# Designing a minibinder against RecX, one replacement at a time

The target is the regulatory protein RecX from Alicyclobacillaceae.

Target sequence: MSKIVDLRPSRKSTSFIEVECANGCIFRLLIQDVADLQLKLGQTIDETVLRDLRASESRALAWDAALRKLSRRSHTTQEMRQFLRGKEFSHDATEWVIEKFTEMKLLDDDALVADYIQRRQALQSKRALQYRLAQRGVNRGQIQKALSEFNDELAARALAEKYCRQRSLDHSLASQRKLLMYLQRKGFDYDICLRVAILDNDWDEPII

Starting minibinder sequence: MNEEKIRLERLIDYLLEILKILLRFLAETEKRLGNSDNREERKQDRKRLKELKKIIRKIYEEIVEPIKQIEEIEKRR

Here is the predicted structure of the unmutated complex.
């Protein structure tokens, strides 16, 4: 058994306290873990305390890396998992951090997906959103649920209006063809493309 | 709702909890320093106070950035 001879803030990260034992061992622990374990100078480290210190240390580096990543932008749980495993953190440390950050709402895939769609609902088709969310590691069920009420025709009309305005398109057949091709490239189904580019552009004013 | 703003608010909440813990460590160290007659213990406690005050200031400064980002998000709306 050994004693704690020093508890000091780490110079490497604001997340850590270094716990030094009389035998020369140094553990880097999260500040909250030092508080939770109630570690104090002169405390004797028995086998239970030693086990807790090792477990806390093994997770602390993964926690710090994940927190820094999230301070920059939002991530899905899969993006975070890939990041932590790419840093070669263990499976156990990775999943523990993901679980804790989900409990804290620092990771929230449903909220992220809803916000992603809301910001892009007038910019992308349903098919494009499905593809991009899948690339971010969102599972198919979450994507299908989040897009169940997505109005693809409304998105197509918003894109068409913007495209026509930016290119000063009239109602001519040539302009309808350009708009049709644009909507197809954006990933809309053919019936929506035809309705928006052709049928709804059939006005009483044939020439501008 | 803006998920980015919510994430930043949760980050601020976490950092405030960390500051609360560090302020308690600071208070405990101040109390220990006031009660100790041992010269080496007093020297170690003075060093610890300086280190704690430094990290508390750093974490406080880290809270400023997400506050600024929230203000920028609110301007865009």
């Amino acid at each position: 058994m050994s004693k704690i001879v020093d508890l000091r803030p780490s110079r490497k990260s604001t997340s850590f306290i270094e716990v030094e034992c009389a035998n020369g061992c140094i553990f880097r622990l999260l500040i909250q873990d030092v508080a939770d374990l109630q570690l104090k100078l002169g405390q004797t480290i028995d086998e239970t305390v030693l086990r807790d210190l090792r477990a806390s240390e093994s997770r602390a580096l993964a926690w710090d890396a994940a927190l820094r990543k999230l301070s920059r932008r939002s991530h899905t749980t899969q993006e975070m998992r890939q990041f932590l495993r790419g840093k070669e953190f263990s499976h156990d440390a990775t999943e523990w951090v993901i679980e804790k950050f989900t409990e804290m709402k620092l990771l929230d895939d449903d909220a992220l997906v809803a916000d992603y769609i809301q910001r892009r609902q007038a910019l992308q088709s349903k098919r494009a959103l499905q593809y991009r969310l899948a690339q971010r590691g969102v599972n198919r069920g979450q994507i299908q649920k989040a897009l169940s009420e997505f109005n693809d025709e409304l998105a197509a009309r918003a894109l068409a209006e913007k495209y026509c305005r930016q290119r000063s398109l009239d109602h001519s057949l040539a302009s309808q063809r350009k708009l049709l091709m644009y909507l197809q490239r954006k990933g809309f189904d053919y019936d929506i493309c035809l309705r928006v580019a052709i049928l709804d552009n059939d006005w009483d004013e044939p020439i501008i | 709702m803006n998920e980015e703003k919510i994430r930043l608010e949760r980050l601020i909440d976490y950092l405030l909890e960390i500051l609360k813990i560090l302020l308690r460590f600071l208070a405990e160290t101040e109390k220990r320093l006031g009660n100790s007659d041992n010269r080496e213990e007093r020297k170690q406690d003075r060093k610890r106070l300086k280190e704690l005050k430094k990290i508390i200031r750093k974490i406080y400064e880290e809270i400023v950035e997400p506050i600024k980002q929230i203000e920028e998000i609110e301007k865009r709306r």

Every structure, contact and ranking below comes from a structure prediction model; nobody has tested binding at the bench.

## 1. Tyrosine 14 to valine

Tyr14 sits on the binder's first helix. It hydrogen-bonds to the target's Gln32 and Trp63, and its ring lies against those two residues as well as the target's Leu67 and Met104. The replacement puts a small, purely hydrophobic side chain in its place.

The candidate is predicted to be very harmful, so the starting design remains the current lead. The model cannot place Val14 with confidence, so its new contacts can't be read. A likely reason is that valine has neither the ring to cover this patch nor a polar group to bond with Gln32 and Trp63.

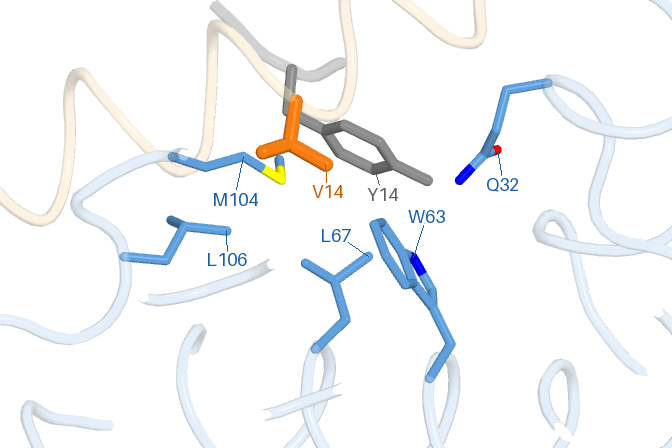
Tyrosine 14 to valine, with the old side chain in gray, the new one in orange and target residues including Gln32, Trp63, Leu67 and Met104 in blue. In every panel, a dashed line is a polar contact in that particular model; the description keeps to bonds found in a majority of the models.

## 2. Glutamate 4 to lysine, arginine 10 to tyrosine, isoleucine 55 to tryptophan

Three binder positions change together. Glu4, near the start of helix 1, forms a salt bridge with the target's Arg119. Arg10, further along that helix, rests on the target's Lys105. Ile55, on helix 2, fills a spot beside the target's Pro9 and Thr14. The replacements reverse a charge, swap a charged chain for an aromatic one, and enlarge a hydrophobic one.

By the score this candidate is far inferior to the current lead, which stays unchanged. None of the three new side chains gets a trustworthy position. Lysine 4 would bring a positive charge towards Arg119, which may well hurt, but the trial cannot divide the blame among the three.

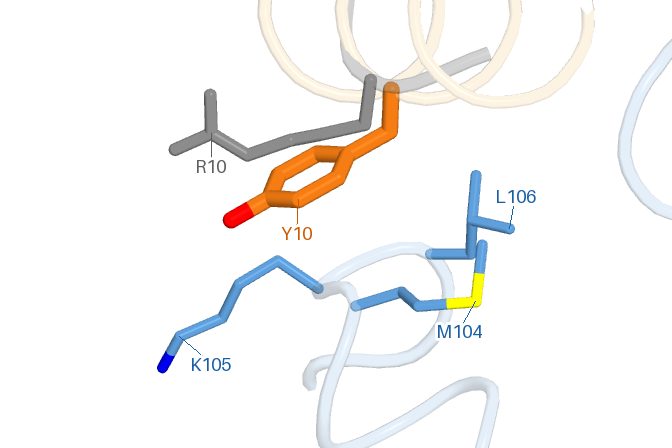
Arginine 10 to tyrosine, shown with the target's Met104, Lys105 and Leu106.

## 3. Arginine 7 to methionine

On helix 1, Arg7 of the binder hydrogen-bonds to the backbone of the target's Leu70 and to Ser74, while its long chain lies along the target's Arg73 and Ser74. Methionine is also long and flexible, but it carries no charge and cannot make arginine's hydrogen bonds.

Binding is predicted to weaken greatly, and the starting design is kept. The model has no reliable placement for Met7. The probable cause is the loss of those polar bonds, which length alone cannot replace.

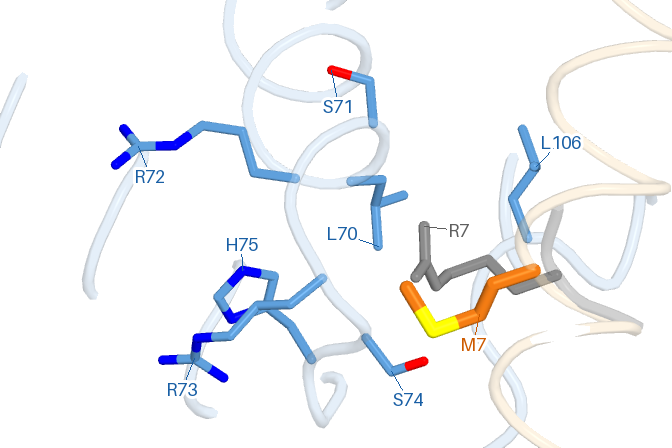
Arginine 7 to methionine, shown with target residues including Leu70, Arg73 and Ser74.

## 4. Tyrosine 14 to phenylalanine

This candidate returns to Tyr14 with a gentler replacement. Phenylalanine keeps the aromatic ring and drops only the hydroxyl, the group that lets tyrosine's side chain hydrogen-bond to the target's Gln32 and Trp63.

The replacement is predicted to be plainly harmful, though the current lead's margin is smaller here than it was over valine. It is not carried forward. Phe14 has no dependable pose, so its contacts stay unknown. The result fits the idea that the ring alone is not enough beside Gln32 and Trp63.

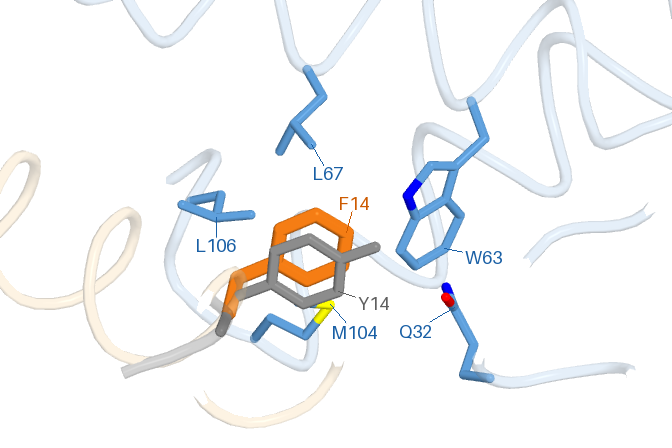
Tyrosine 14 to phenylalanine, shown with target residues including Gln32, Trp63, Leu67 and Met104.

## 5. Glutamate 4 to proline, leucine 15 to lysine, isoleucine 55 to tyrosine

Again three binder residues change at once. Glu4 still has its salt bridge with the target's Arg119, and Ile55 still lies against the target's Pro9 and Thr14. Leu15, on helix 1, has no steady contact with the target.

Together the replacements are predicted to strengthen binding, and this candidate becomes the current lead. Tyr55 keeps Pro9 and Thr14, reaches the target's Ile31, and hydrogen-bonds to the backbone of Ser10, Ser13 and Phe16. Pro4 makes only slight contact with the target, and Lys15 makes no steady contact. The binder's Arg48 now rests on the target's Leu41, having let go of Arg8 and the backbone of Leu7, while the binder's Leu11 loses its contact with Ser71. The larger aromatic side chain at 55 may explain the gain, but the three replacements were not separated.

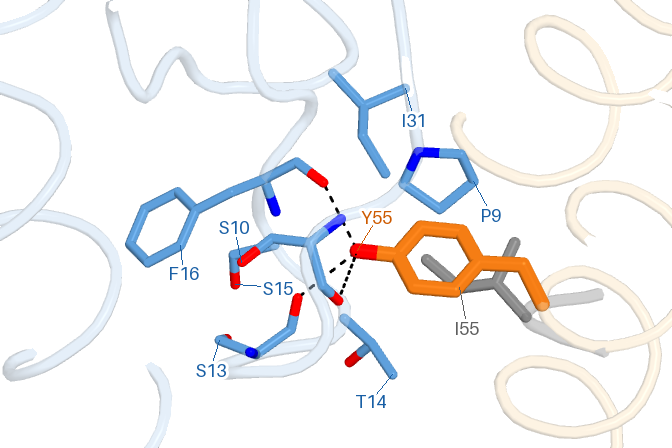
Isoleucine 55 to tyrosine, shown with target residues including Pro9, Ser10, Ser13, Thr14, Phe16 and Ile31.

## 6. Arginine 48 to lysine

Arg48 is on the binder's second helix. In the current lead it forms a salt bridge with the target's Asp6, hydrogen-bonds to the backbone of Val5 and lies against Leu41. Lysine keeps the positive charge on a slimmer end group.

The candidate is inferior by the score, and arginine 48 stays. Lys48 holds on to the salt bridge with Asp6 and bonds to the backbone of Leu7, but it loses Val5 and Leu41. Arginine's broader head group, with more hydrogen-bonding capacity, probably suits this spot better than charge alone.

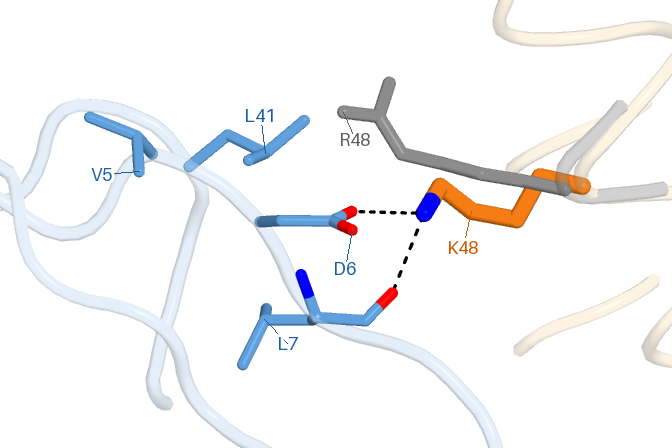
Arginine 48 to lysine, shown with the target's Val5, Asp6, Leu7 and Leu41.

## 7. Isoleucine 18 to methionine

Ile18, in the middle of the binder's first helix, nestles against the target's Ile31 and Gln32. Methionine is hydrophobic too, but unbranched and more flexible.

This replacement is predicted to be harmless, with no clear change in either direction, and the current lead is retained. Met18 touches the same two target residues. Elsewhere, the binder's Tyr55 gains a hydrogen bond to the backbone of Thr14, and its Met1 loses contact with Ala111. Either hydrophobic side chain seems able to cover this patch.

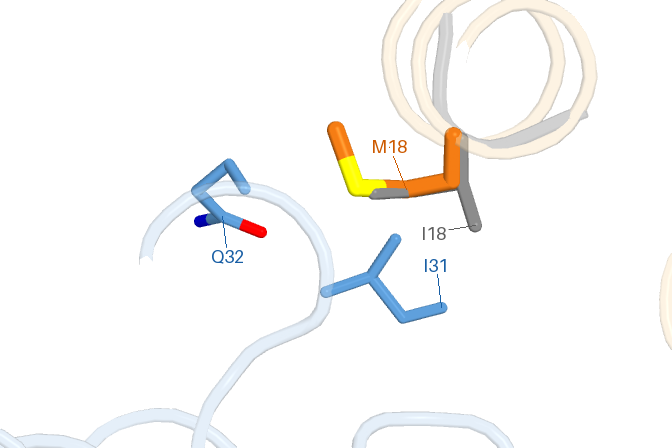
Isoleucine 18 to methionine, shown with the target's Ile31 and Gln32.

## 8. Methionine 1 to lysine, phenylalanine 25 to tyrosine, glutamate 62 to threonine

The binder's Met1, in the loop before helix 1, touches the target's Ala111. Phe25, towards the far end of that helix, covers the target's Val34 and Ala35. Glu62, on helix 2, both hydrogen-bonds to and packs against the target's Thr14. All three are replaced in one candidate.

Predicted binding drops sharply, and the lead does not change. No new side chain is placed confidently. Two of the replacements add polarity where the old residue met hydrophobic target residues, which may contribute, but no single one can be held responsible.

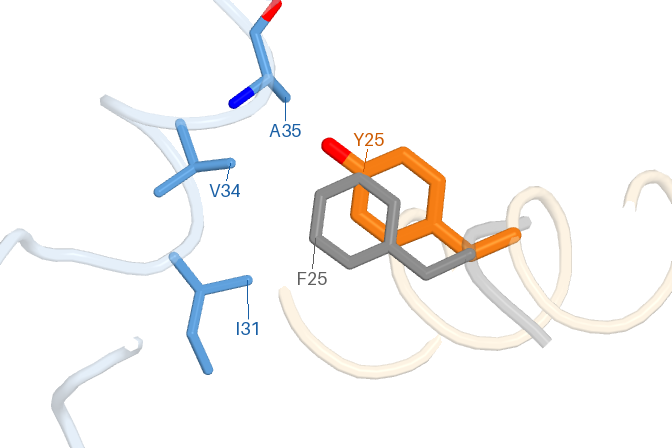
Phenylalanine 25 to tyrosine, shown with the target's Ile31, Val34 and Ala35.

## 9. Tyrosine 55 to phenylalanine

In the current lead, Tyr55 of the binder lies against the target's Pro9, Thr14 and Ile31 and hydrogen-bonds to the backbone of Ser10, Ser13 and Phe16. Phenylalanine has the same ring without the hydroxyl, so those bonds must go.

The replacement is predicted to be very helpful, and the candidate takes over as the current lead. Phe55 keeps all three packing contacts and makes none of the hydrogen bonds. One plausible reading is that stripping water from the hydroxyl cost more than its new bonds repaid.

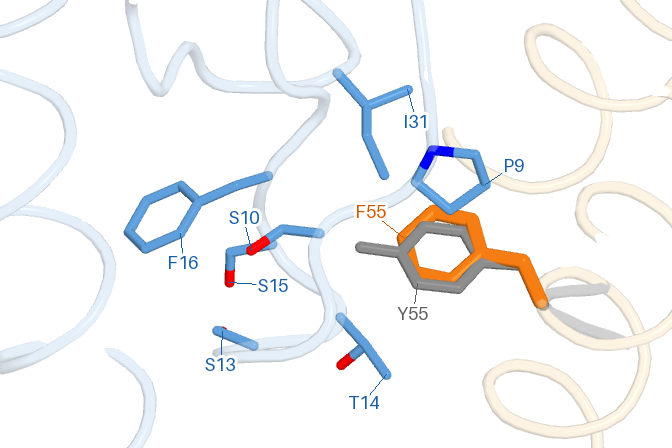
Tyrosine 55 to phenylalanine, shown with target residues including Pro9, Ser10, Ser13, Thr14, Phe16 and Ile31.

## 10. Isoleucine 59 to arginine

Ile59 sits one helical turn after Phe55 on the binder and packs against the target's Thr14. Arginine brings length, a positive charge and the ability to hydrogen-bond.

By the score the candidate is inferior, so isoleucine 59 is kept. Arg59 still lies against Thr14 and gains a hydrogen bond to its backbone. The binder's Leu11 also picks up Ser71, while its Glu62 no longer packs on Thr14. The added bond probably does not repay the cost of taking a charged group out of water.

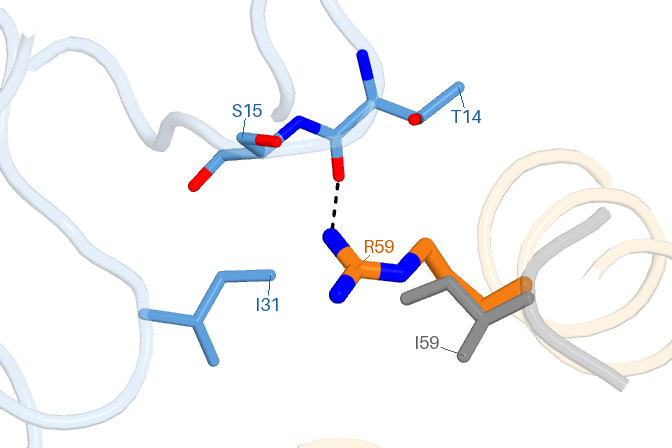
Isoleucine 59 to arginine, shown with the target's Thr14, Ser15 and Ile31.

## 11. Tyrosine 14 to phenylalanine, in the new lead

The replacement from the fourth trial is made again, now in a binder that carries proline 4, lysine 15 and phenylalanine 55. Tyr14 has the same contacts as at the start: hydrogen bonds to the target's Gln32 and Trp63, and packing on both of them, Leu67 and Met104.

Binding is predicted to weaken greatly, and tyrosine 14 remains in the lead. This time the pose is clear. Phe14 preserves every packing contact and loses only the two hydrogen bonds, so those bonds are the likeliest source of the penalty.

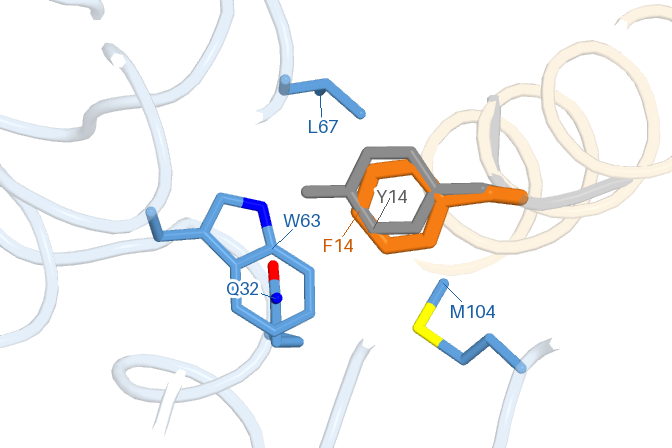
Tyrosine 14 to phenylalanine in the later design, shown with the target's Gln32, Trp63, Leu67 and Met104.

## 12. Methionine 1 to tyrosine, arginine 7 to aspartate, phenylalanine 55 to threonine

Met1 of the binder touches the target's Ala111. Arg7 bonds to Ser74 and the backbone of Leu70 and lies along Arg73 and Ser74. Phe55 covers Pro9, Thr14 and Ile31. The candidate enlarges the first, reverses the charge of the second and shrinks the third to a small polar residue.

It ranks far below the current lead and is dropped. None of the new side chains has a confident position. Losing both arginine 7's bonds and the ring at 55 could account for much of this, though the trial does not separate the effects.

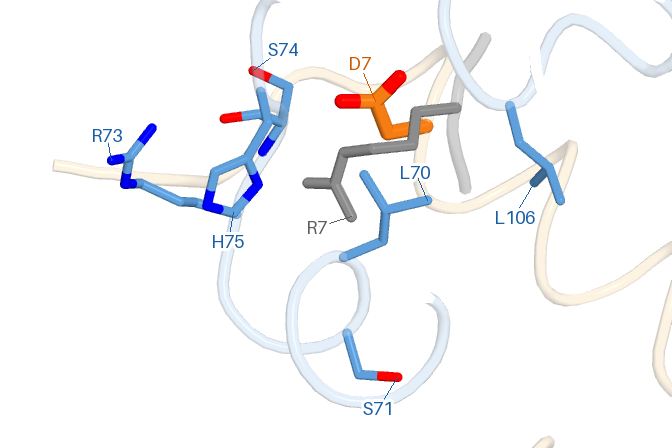
Arginine 7 to aspartate, shown with target residues including Leu70, Arg73 and Ser74.

## 13. Leucine 11 to isoleucine

Leu11, on the binder's first helix, rests on the target's Leu106 in the current lead. Isoleucine is equally hydrophobic, with its branch closer to the backbone.

The change is predicted to be harmless, neither clearly better nor worse, and leucine stays. Ile11 makes only light contact with the target's Leu70, Ser71 and Leu106. Leucine's own contact was modest, which may be why so little changes.

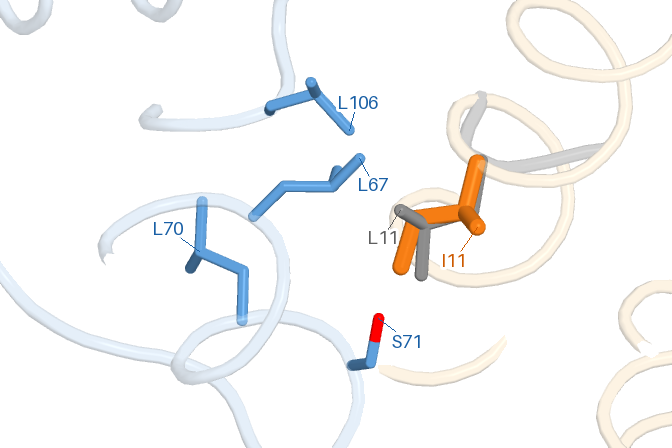
Leucine 11 to isoleucine, shown with the target's Leu67, Leu70, Ser71 and Leu106.

## 14. Glutamate 40 to lysine

Glu40 is on the binder's second helix and has no steady contact with the target. Lysine reverses its charge.

The score barely distinguishes this candidate from the current lead, which is left as it is. Lys40 makes no steady contact either, consistent with a position too remote for its charge to matter much.

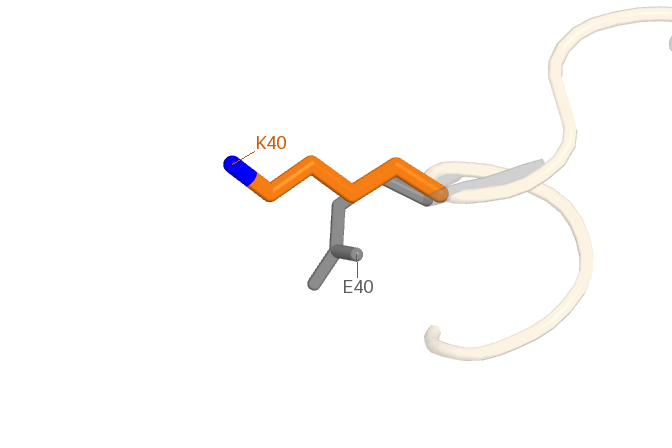
Glutamate 40 to lysine, with no target residue close enough to be drawn.

## 15. Leucine 16 to glutamine

Leu16, on the binder's first helix, also lacks a steady contact with the target. Glutamine is similar in length but polar.

The replacement is predicted to be helpful, by a plain margin, and this candidate becomes the current lead. Gln16 touches nothing on the target, although the binder's Leu11 now also packs on Leu67. The contacts do not really explain the gain.

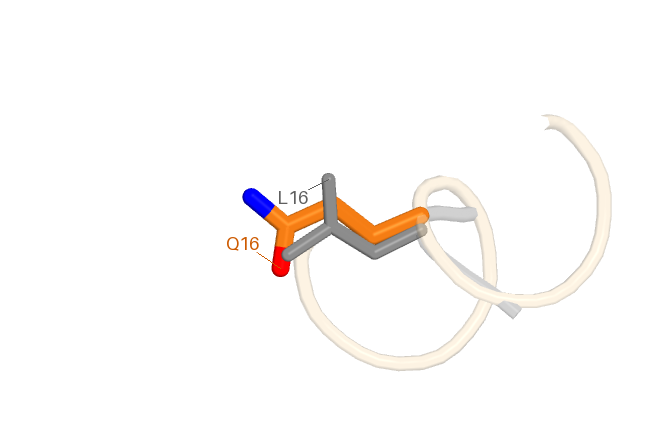
Leucine 16 to glutamine, with no target residue close enough to be drawn.

## The best design

The candidate from the fifteenth trial is the overall best, predicted to be far superior to the starting design. It carries proline 4, lysine 15, glutamine 16 and phenylalanine 55.

Final minibinder sequence: MNEPKIRLERLIDYKQEILKILLRFLAETEKRLGNSDNREERKQDRKRLKELKKFIRKIYEEIVEPIKQIEEIEKRR

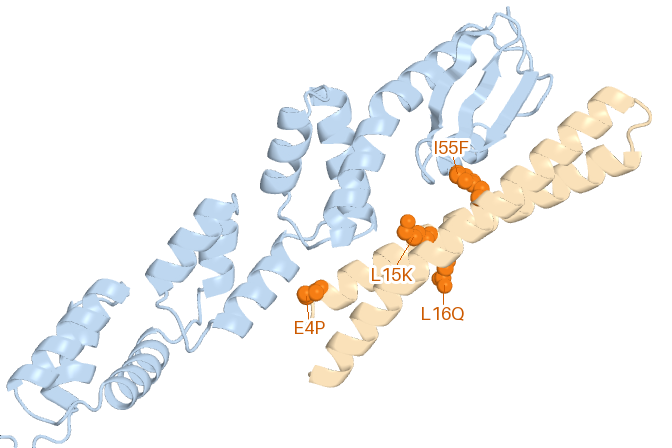
The whole final complex, with the target in pale blue, the binder in pale orange and the side chains that differ from the start as orange spheres.

## What this target wants from a binder

The predictions favor a few demanding positions on the binder. Position 14 wants tyrosine: its ring covers the target's Leu67 and Met104, and its hydroxyl serves Gln32 and Trp63. Both valine and phenylalanine fall short there. Position 7 wants arginine for Ser74 and the backbone of Leu70. Methionine fails alone, and aspartate fails in company. Position 48 also favors arginine over lysine, beside Asp6, Val5 and Leu41.

Position 55 favors a flat hydrophobic ring against Pro9, Thr14 and Ile31. Phenylalanine clearly beats tyrosine there; tryptophan and threonine appeared only in poor combinations, so their own effects are unknown. Nearby, position 59 prefers isoleucine to arginine.

Other positions are more forgiving. Isoleucine and methionine do equally well at 18, as do leucine and isoleucine at 11, and the charge at 40 hardly matters. Glutamine at 16 helps without touching the target. The parts played by proline 4 and lysine 15 remain unresolved, as do the separate effects of the changes tried at 1, 10, 25 and 62.

What to avoid, then, is removing the polar groups that bond at 7 and 14, or adding polar groups at 55 and 59 simply because they can form another bond. On this site, the predictions reward a hydrogen bond in some places and plain hydrophobic packing in others.